A minibinder for a Paraburkholderia DUF3168 domain-containing protein

An exposed isoleucine on the target's first helix sits in the middle of the site, with a pair of aspartates to one side and the end of the chain to the other. The target is a DUF3168 domain-containing protein from Paraburkholderia, and the binder is a helical miniprotein of 67 residues.

Target sequence: MANSINAIVRVALDPLVDDRVFPGAAPPNTPTPYIAYQRVGGADSDTLDGISTTRNARMQVAVWSTSCEASTVLMDQAMAALCGDAIKGKPIGEPVDAYEEATKLYGSRLDISIWYST

Starting binder: SREARRRRRYRRARNAARLARELPPELSRRLLAIAMDQFRRFLRETGDDDEEAREIFREFREILRAL

Predicted complex (target, then binder):
Amino acid sequence: MANSINAIVRVALDPLVDDRVFPGAAPPNTPTPYIAYQRVGGADSDTLDGISTTRNARMQVAVWSTSCEASTVLMDQAMAALCGDAIKGKPIGEPVDAYEEATKLYGSRLDISIWYST
Amino acid sequence: SREARRRRRYRRARNAARLARELPPELSRRLLAIAMDQFRRFLRETGDDDEEAREIFREFREILRAL
Repeated sequence: MANSINAIVRVALDPLVDDRVFPGAAPPNTPTPYIAYQRVGGADSDTLDGISTTRNARMQVAVWSTSCEASTVLMDQAMAALCGDAIKGKPIGEPVDAYEEATKLYGSRLDISIWYST
Repeated sequence: SREARRRRRYRRARNAARLARELPPELSRRLLAIAMDQFRRFLRETGDDDEEAREIFREFREILRAL
């Protein structure tokens, strides 16, 4: 059940990176570009009005590539995929640039709030 | 290769239909909307219009109708 929203996020992102979309972290030596995602929380939707149960996922998306420019473009594409009409994700802040010394890759990270019903 | 890419995209579309059948209705509708848009865009880019593609869209519509 909790994995239902994860599946939708993965499907939305798959075409951007030739299916290199991974929960949590990518395997070692994964070719770039790739995207990792993980649910890092969600807003409390507990209300006294129980007509329908709405849940929130705070989804952390990290995109990785070989240059800062490429990771920025990829993050823009990920936002377009997740914040459009089908998913209606809402960015929490602006993307944050990252550099991972171990892999020497440039990344961009953003949390996206997604509401859904079960 | 172009044929390998085509086979992957058709398989991805069929897999999305399979997933949609196992999701709650609200999530299923959203998944299908995403998958249909992705597949439509791919077919426009490549110019593909074959019976397999039409069968995939029939399956999408059948799932939507049952929701």

The binder's first helix offers arginines to target Asp18 and Asp19. Its second helix and the connecting loop cover target Ile8, Val11, Ala12, Ile87 and Tyr116. Every structure here, like every gain, loss or tie, is a computational estimate rather than a measurement. Each candidate is made from the baseline, the best design so far, and compared with it.

The first candidate is Leu19Phe, in the binder's first helix, where leucine only grazes target Val11. The model suggests that it leaves affinity lower than before. The ring rests against target Arg10, a new contact that does not explain the decline.

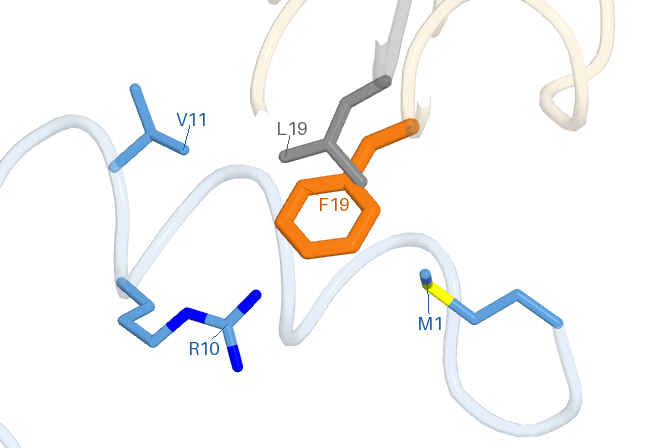
Leu19Phe with target Met1, Arg10 and Val11, the old side chain in gray, the new one in orange and target residues in blue. Dashes in these pictures mark polar contacts in a single prediction; the text follows the consensus of the predictions, so the two can differ.

Leu31Phe changes a second-helix leucine that lies against target Ile8 and Val11. This variant is predicted to bind far less strongly than the baseline. No reliable bound arrangement emerges, perhaps because the rigid ring needs more room than the target helix leaves.

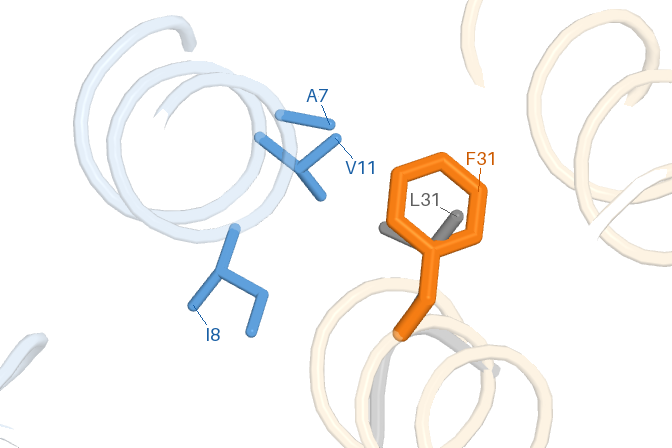
Leu31Phe beside target Ala7, Ile8 and Val11.

Pro24Ile replaces the loop proline that touches target Thr118. The model says it greatly weakens the interface, and the binder cannot be placed with confidence. Proline restricts the backbone, so it may help shape the turn between the binder's helices.

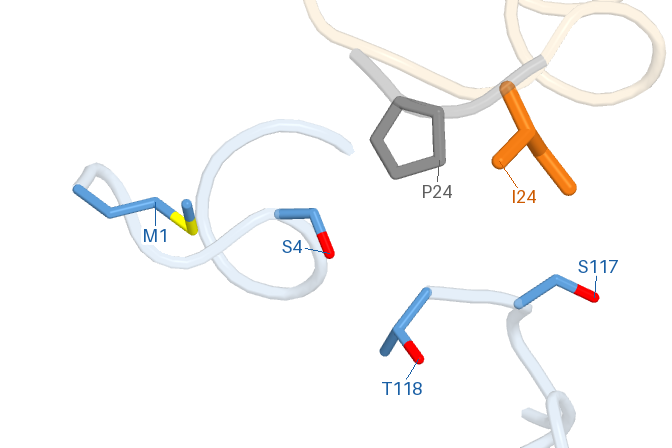
Pro24Ile with target Met1, Ser4, Ser117 and Thr118.

Next is Arg9Lys+Arg12Met+Leu19Phe+Ile34Asn. Arg9 and Leu19 brush target Pro15 and Val11, respectively. Arg12 touches target Asp14 and pairs with Asp19, while second-helix Ile34 covers target Ala12, Ala86 and Ile87. The set is computed to be very unfavorable for binding and gives no dependable complex. Removing a charge partner or putting an amide on a nonpolar patch could each contribute.

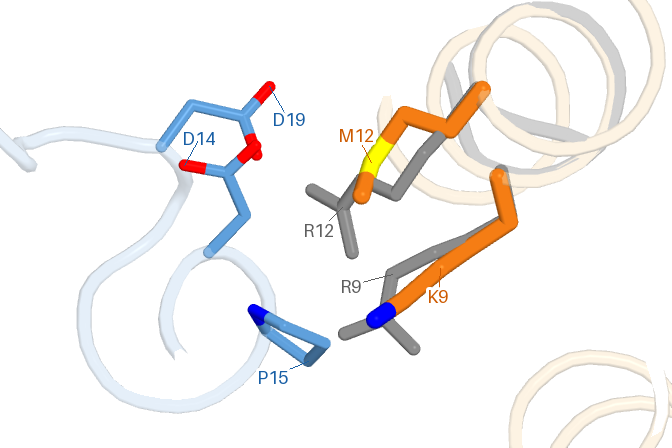
Arg12Met and Arg9Lys, overlaid on the baseline pose, with target Asp14, Pro15 and Asp19.

Leu19Pro returns to the leucine at the edge of target Val11. After this substitution, the binder is expected to hold on far more loosely than the baseline does. Its placement is uncertain. Proline lacks the backbone hydrogen that helical bonding uses and probably disturbs the first helix.

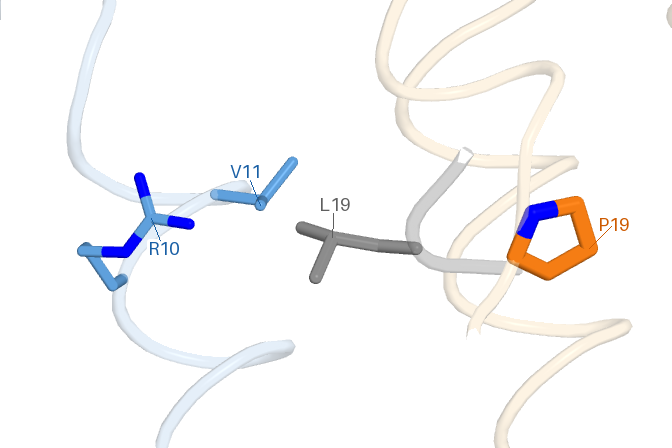
Leu19Pro, overlaid on the baseline pose, with target Arg10 and Val11.

Glu26Ser+Leu27Glu+Leu31Tyr+Ile34Phe alters the second helix. Glu26 hydrogen-bonds to the backbone of target Ser117, Leu27 meets target Ile8 and Tyr116, and Leu31 and Ile34 cover the adjoining nonpolar surface. Modelled affinity falls far below the baseline, with no trustworthy structure. A charge and two large rings may suit this surface poorly, though their effects cannot be separated.

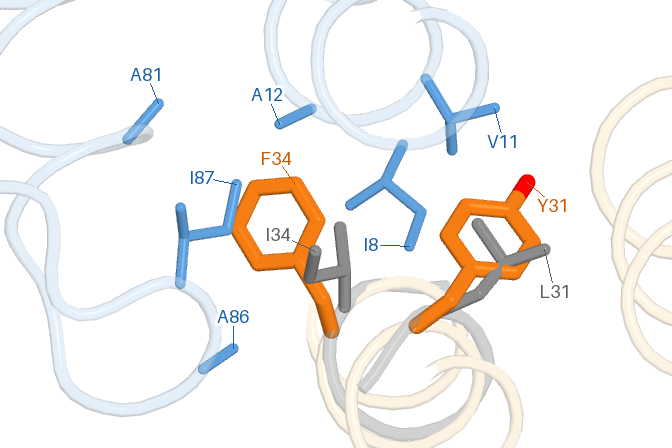
Ile34Phe and Leu31Tyr, overlaid on the baseline pose, with target Ile8, Val11, Ala12 and Ile87.

Arg30Gln changes a second-helix arginine that leans on target Ile87 and hydrogen-bonds to the target backbone at Ala86, Ile87 and Trp115. In the prediction, the variant binds much less strongly. Glutamine touches target Ile8 and keeps only the Ala86 bond, while binder Glu26 loses its backbone bond to target Ser117. A polar amide that no longer covers target Ile87 may be a poor match for these greasy neighbors.

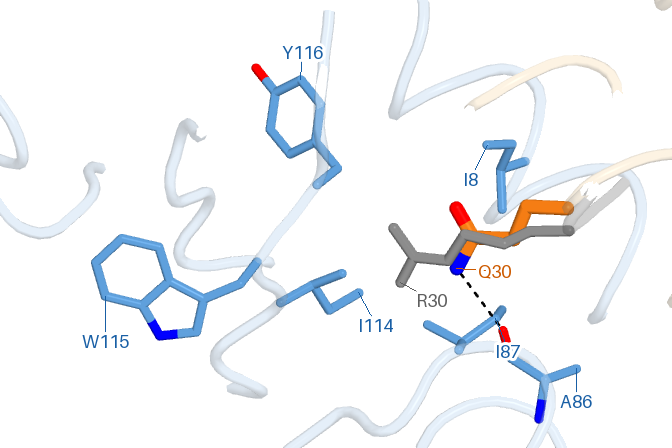
Arg30Gln with target Ile8, Ala86, Ile87 and Trp115.

Arg12Lys+Leu23Phe+Leu27Met+Ile34Ser spans the site. Loop residue Leu23 sits on target Ser4 and Ile8, and the other three reach target Asp19, Tyr116 and Ile87, respectively. The model says the combination weakens the interface severely, and it finds no convincing way to seat the binder. Serine may leave a nonpolar patch uncovered, but no single substitution can be blamed.

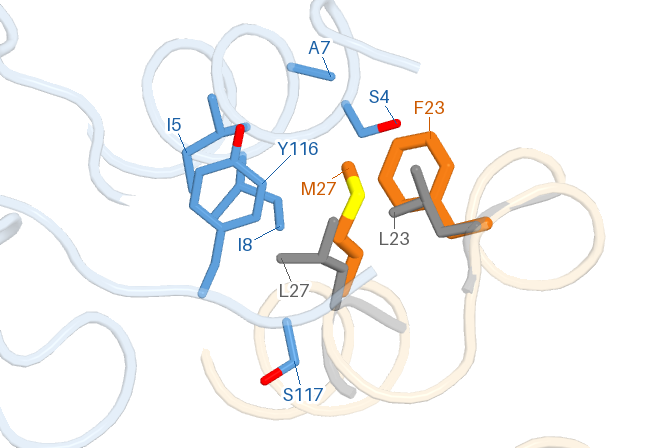
Leu27Met and Leu23Phe, overlaid on the baseline pose, with target Ser4, Ile8 and Tyr116.

Leu27Ile moves the branch point of the side chain touching target Ile8 and Tyr116. It is predicted to be unfavorable for binding. Isoleucine keeps both partners and adds target Ser4, but binder Leu31 trades target Ile8 for Ala7. Branching next to the backbone may nudge the neighboring packing out of register.

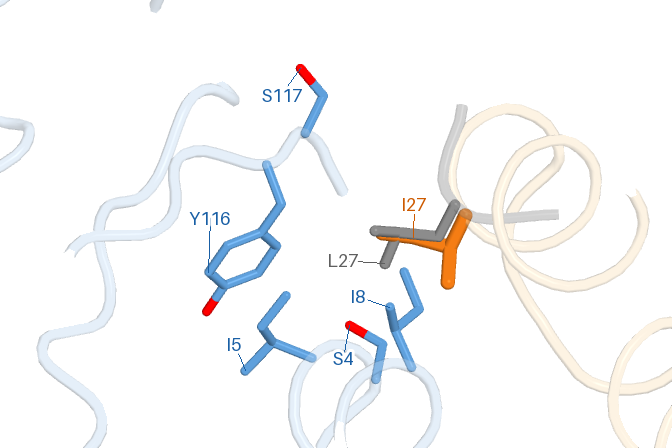
Leu27Ile among target Ser4, Ile5, Ile8 and Tyr116.

Glu26Phe replaces the glutamate that lies against target Ser117 and bonds to its backbone. Afterward, the modelled binder holds on far more loosely, without a well-defined position. A large ring may fit badly at this polar edge.

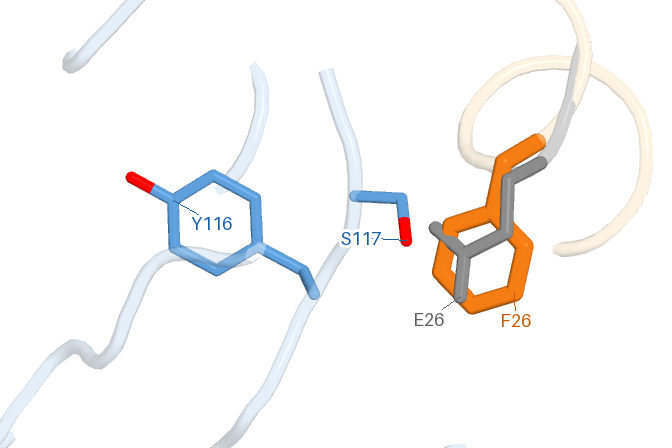
Glu26Phe beside target Tyr116 and Ser117.

Arg30Met revisits the arginine bonded to the target backbone at Ala86, Ile87 and Trp115. The model suggests that it leaves affinity much higher than before, and it becomes the baseline. Methionine gives up those bonds and nestles against target Ile8 and Ile87, while binder Glu26 gains a hydrogen bond to target Ser117. Glutamine also removes the charge yet fares badly, so the benefit likely comes from a nonpolar chain bridging the isoleucines.

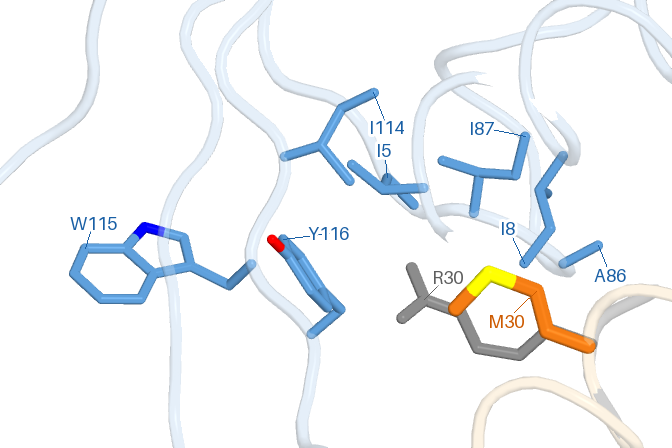
Arg30Met with target Ile8, Ala86, Ile87 and Trp115.

With Met30 carried forward, Ile34Val trims a carbon from the residue over target Ala12, Ala86 and Ile87. The variant is predicted to bind more strongly than the baseline and is kept. Valine retains target Ala12 and Ile87, and binder Ala33 takes over target Ala86, although binder Glu26 loses its new hydrogen bond. A smaller, still nonpolar side chain may let the helix settle closer.

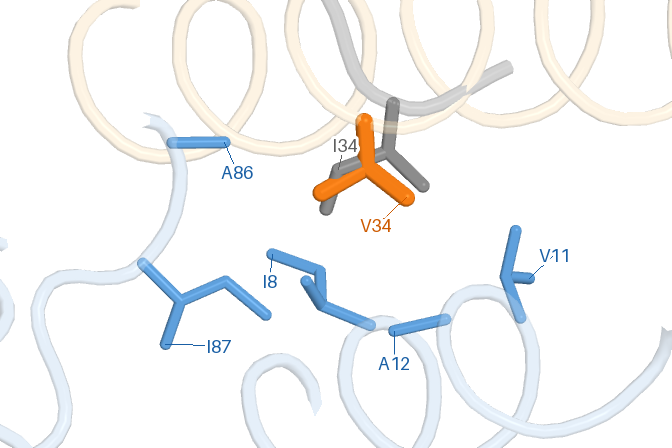
Ile34Val facing target Ala12, Ala86 and Ile87.

Leu19Val shortens the first-helix leucine, which now skims target Ala7. The model says this greatly weakens the interface. Valine skims the same residue, binder Val34 gains target Val11, and binder Ala33 leaves target Ala86. These small changes hardly explain the drop; leucine may matter for the binder's own structure.

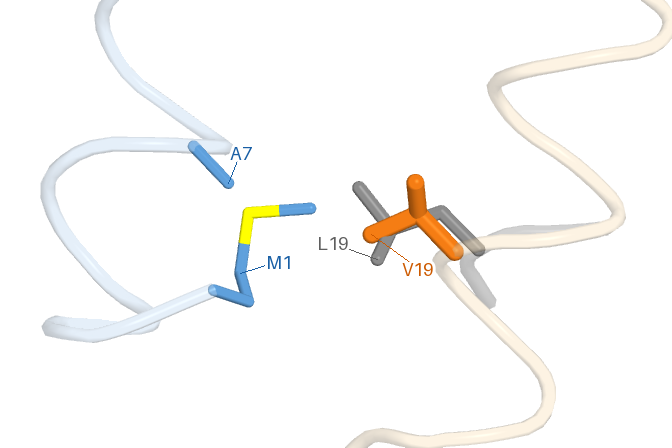
Leu19Val near target Met1 and Ala7.

Leu19Phe+Leu23Phe+Glu26Leu+Leu31Glu changes residues that, in order, skim target Ala7, touch Met1, touch Ser117, and cover Ile8 and Val11. The set is computed to be highly unfavorable for binding, and the complex is poorly defined. Burying glutamate against nonpolar residues is one plausible cause among several.

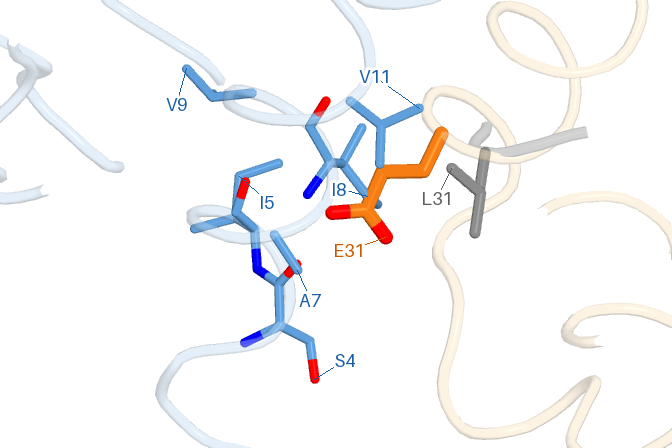
Leu31Glu, overlaid on the baseline pose, with target Ala7, Ile8 and Val11.

In Arg12Leu+Leu27Tyr+Leu31Ile+Ala33Asp, the outgoing arginine contacts target Pro15 and Asp19, both leucines meet target Ile8, and the alanine touches target Ala86. The resulting binder is expected to hold on far more loosely than the baseline. It shifts, with Tyr27 on target Ala7, Ile31 on target Val11 and neither on Ile8. Binder Arg18 picks up salt bridges to target Asp14 and Asp19, but those from binder positions 8 and 12 disappear. The new charge pairs apparently cannot make up for what is lost.

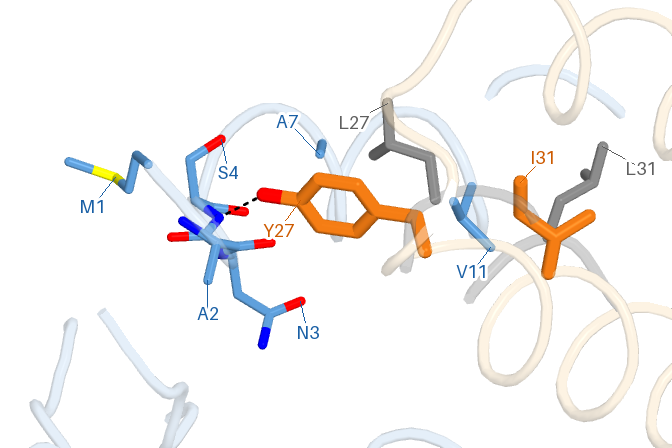
Leu27Tyr and Leu31Ile, with the baseline binder overlaid on the candidate's pose, near target Ser4, Ala7 and Val11.

Gln38Met replaces a second-helix glutamine that touches target Pro15 and hydrogen-bonds to the target backbone at Val11 and Ala12. The model suggests lower affinity than before. Methionine keeps the proline contact but cannot make those bonds, and binder Ala33 leaves target Ala86. The missing amide probably costs more than new salt bridges from binder Arg5 and Arg8 return.

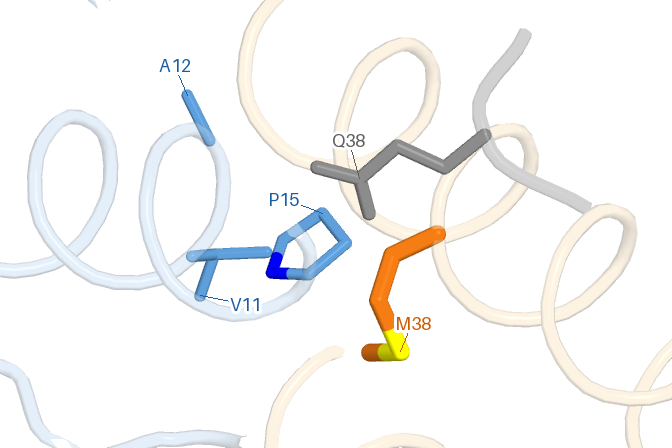
Gln38Met with target Val11, Ala12 and Pro15.

Arg18Asn+Leu23Met+Glu26Asn+Gln38Asn changes that same glutamine, a first-helix arginine with no lasting target contact, and the residues touching target Met1 and Ser117. The variant is predicted to bind more strongly, and all four substitutions enter the baseline. Met23 lies on target Ser4 and Ile8, Asn26 stays on target Ser117, and Asn38 keeps target Pro15 and the Val11 backbone bond. Binder Arg8 and Arg9 gain salt bridges to target Asp19, though binder Arg12 nears the like charge of target Arg10. Both packing and charge pairing may help, but no one substitution can take the credit.

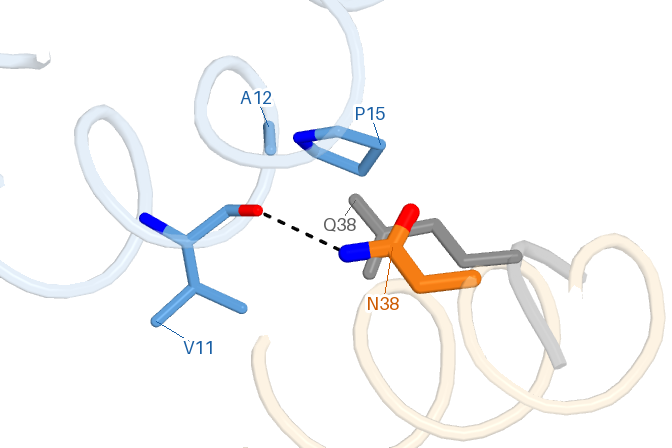
Gln38Asn with target Val11, Ala12 and Pro15.

Arg9Lys swaps a first-helix residue now paired with target Asp19. The model says the interface is about as strong as before, so Arg9 stays. Lysine pairs with target Asp18 and Asp19, suggesting that either positive side chain can serve here.

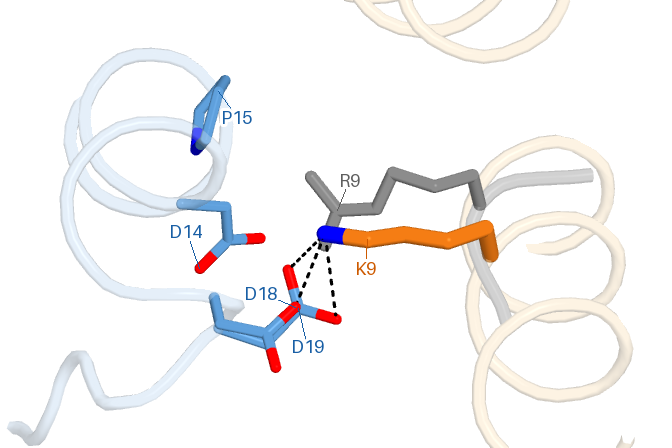
Arg9Lys near target Asp14, Pro15, Asp18 and Asp19.

Arg5Gly+Arg8Lys+Pro24Val+Leu27Phe changes two arginines facing the target's aspartate pair, the proline on target Thr118 and the leucine on target Ile8 and Tyr116. The combination is predicted to be unfavorable for binding. Lys8 preserves its salt bridges, and Phe27 adds target Asn3, Ser4 and Ile5. However, Gly5 and Val24 make no lasting contact, binder Arg9 releases target Asp19, and binder Arg12 releases target Asp14. These losses may outweigh the wider packing, and the ring's own effect is unknown.

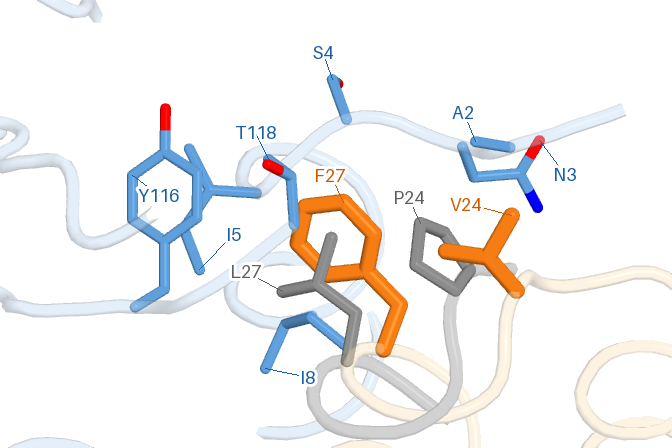
Leu27Phe and Pro24Val with target Ser4, Ile8, Tyr116 and Thr118.

The best design overall carries Arg18Asn+Leu23Met+Glu26Asn+Arg30Met+Ile34Val+Gln38Asn. It is predicted to bind far better than the start, with a confidently modelled interface.

Final binder: SREARRRRRYRRARNAANLAREMPPNLSRMLLAVAMDNFRRFLRETGDDDEEAREIFREFREILRAL

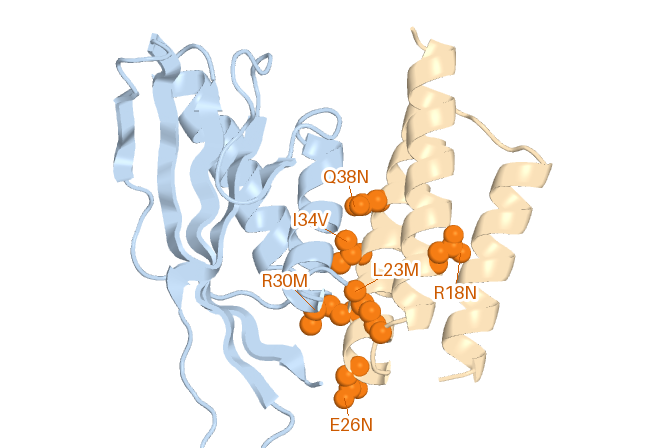
The whole final complex, with the target pale blue, the binder pale orange and side chains that differ from the start as orange spheres.

Against this target, the predictions favor a closely fitted nonpolar stripe over target Ile8, Val11, Ala12, Ile87 and Tyr116. On the binder, that means leucines at 27 and 31, methionine at 30 and the smaller valine at 34, with the last two each supported by a lone substitution. Around the stripe they favor proline at 24 and leucine at 19, despite that leucine's slight contact. An amide at 38 can bond to the target backbone, and positive side chains at 5, 8, 9 and 12 meet target Asp14, Asp18 and Asp19. Binder Asn18, Met23, Asn26 and Asn38 are supported only as a group.

The predictions disfavor phenylalanine at binder positions 19, 26 and 31, valine or proline at 19, isoleucine at 24 or 27, glutamine at 30 and methionine at 38. Charged or polar residues at 27, 31 and 34 also look best avoided, though that evidence comes only from combined substitutions.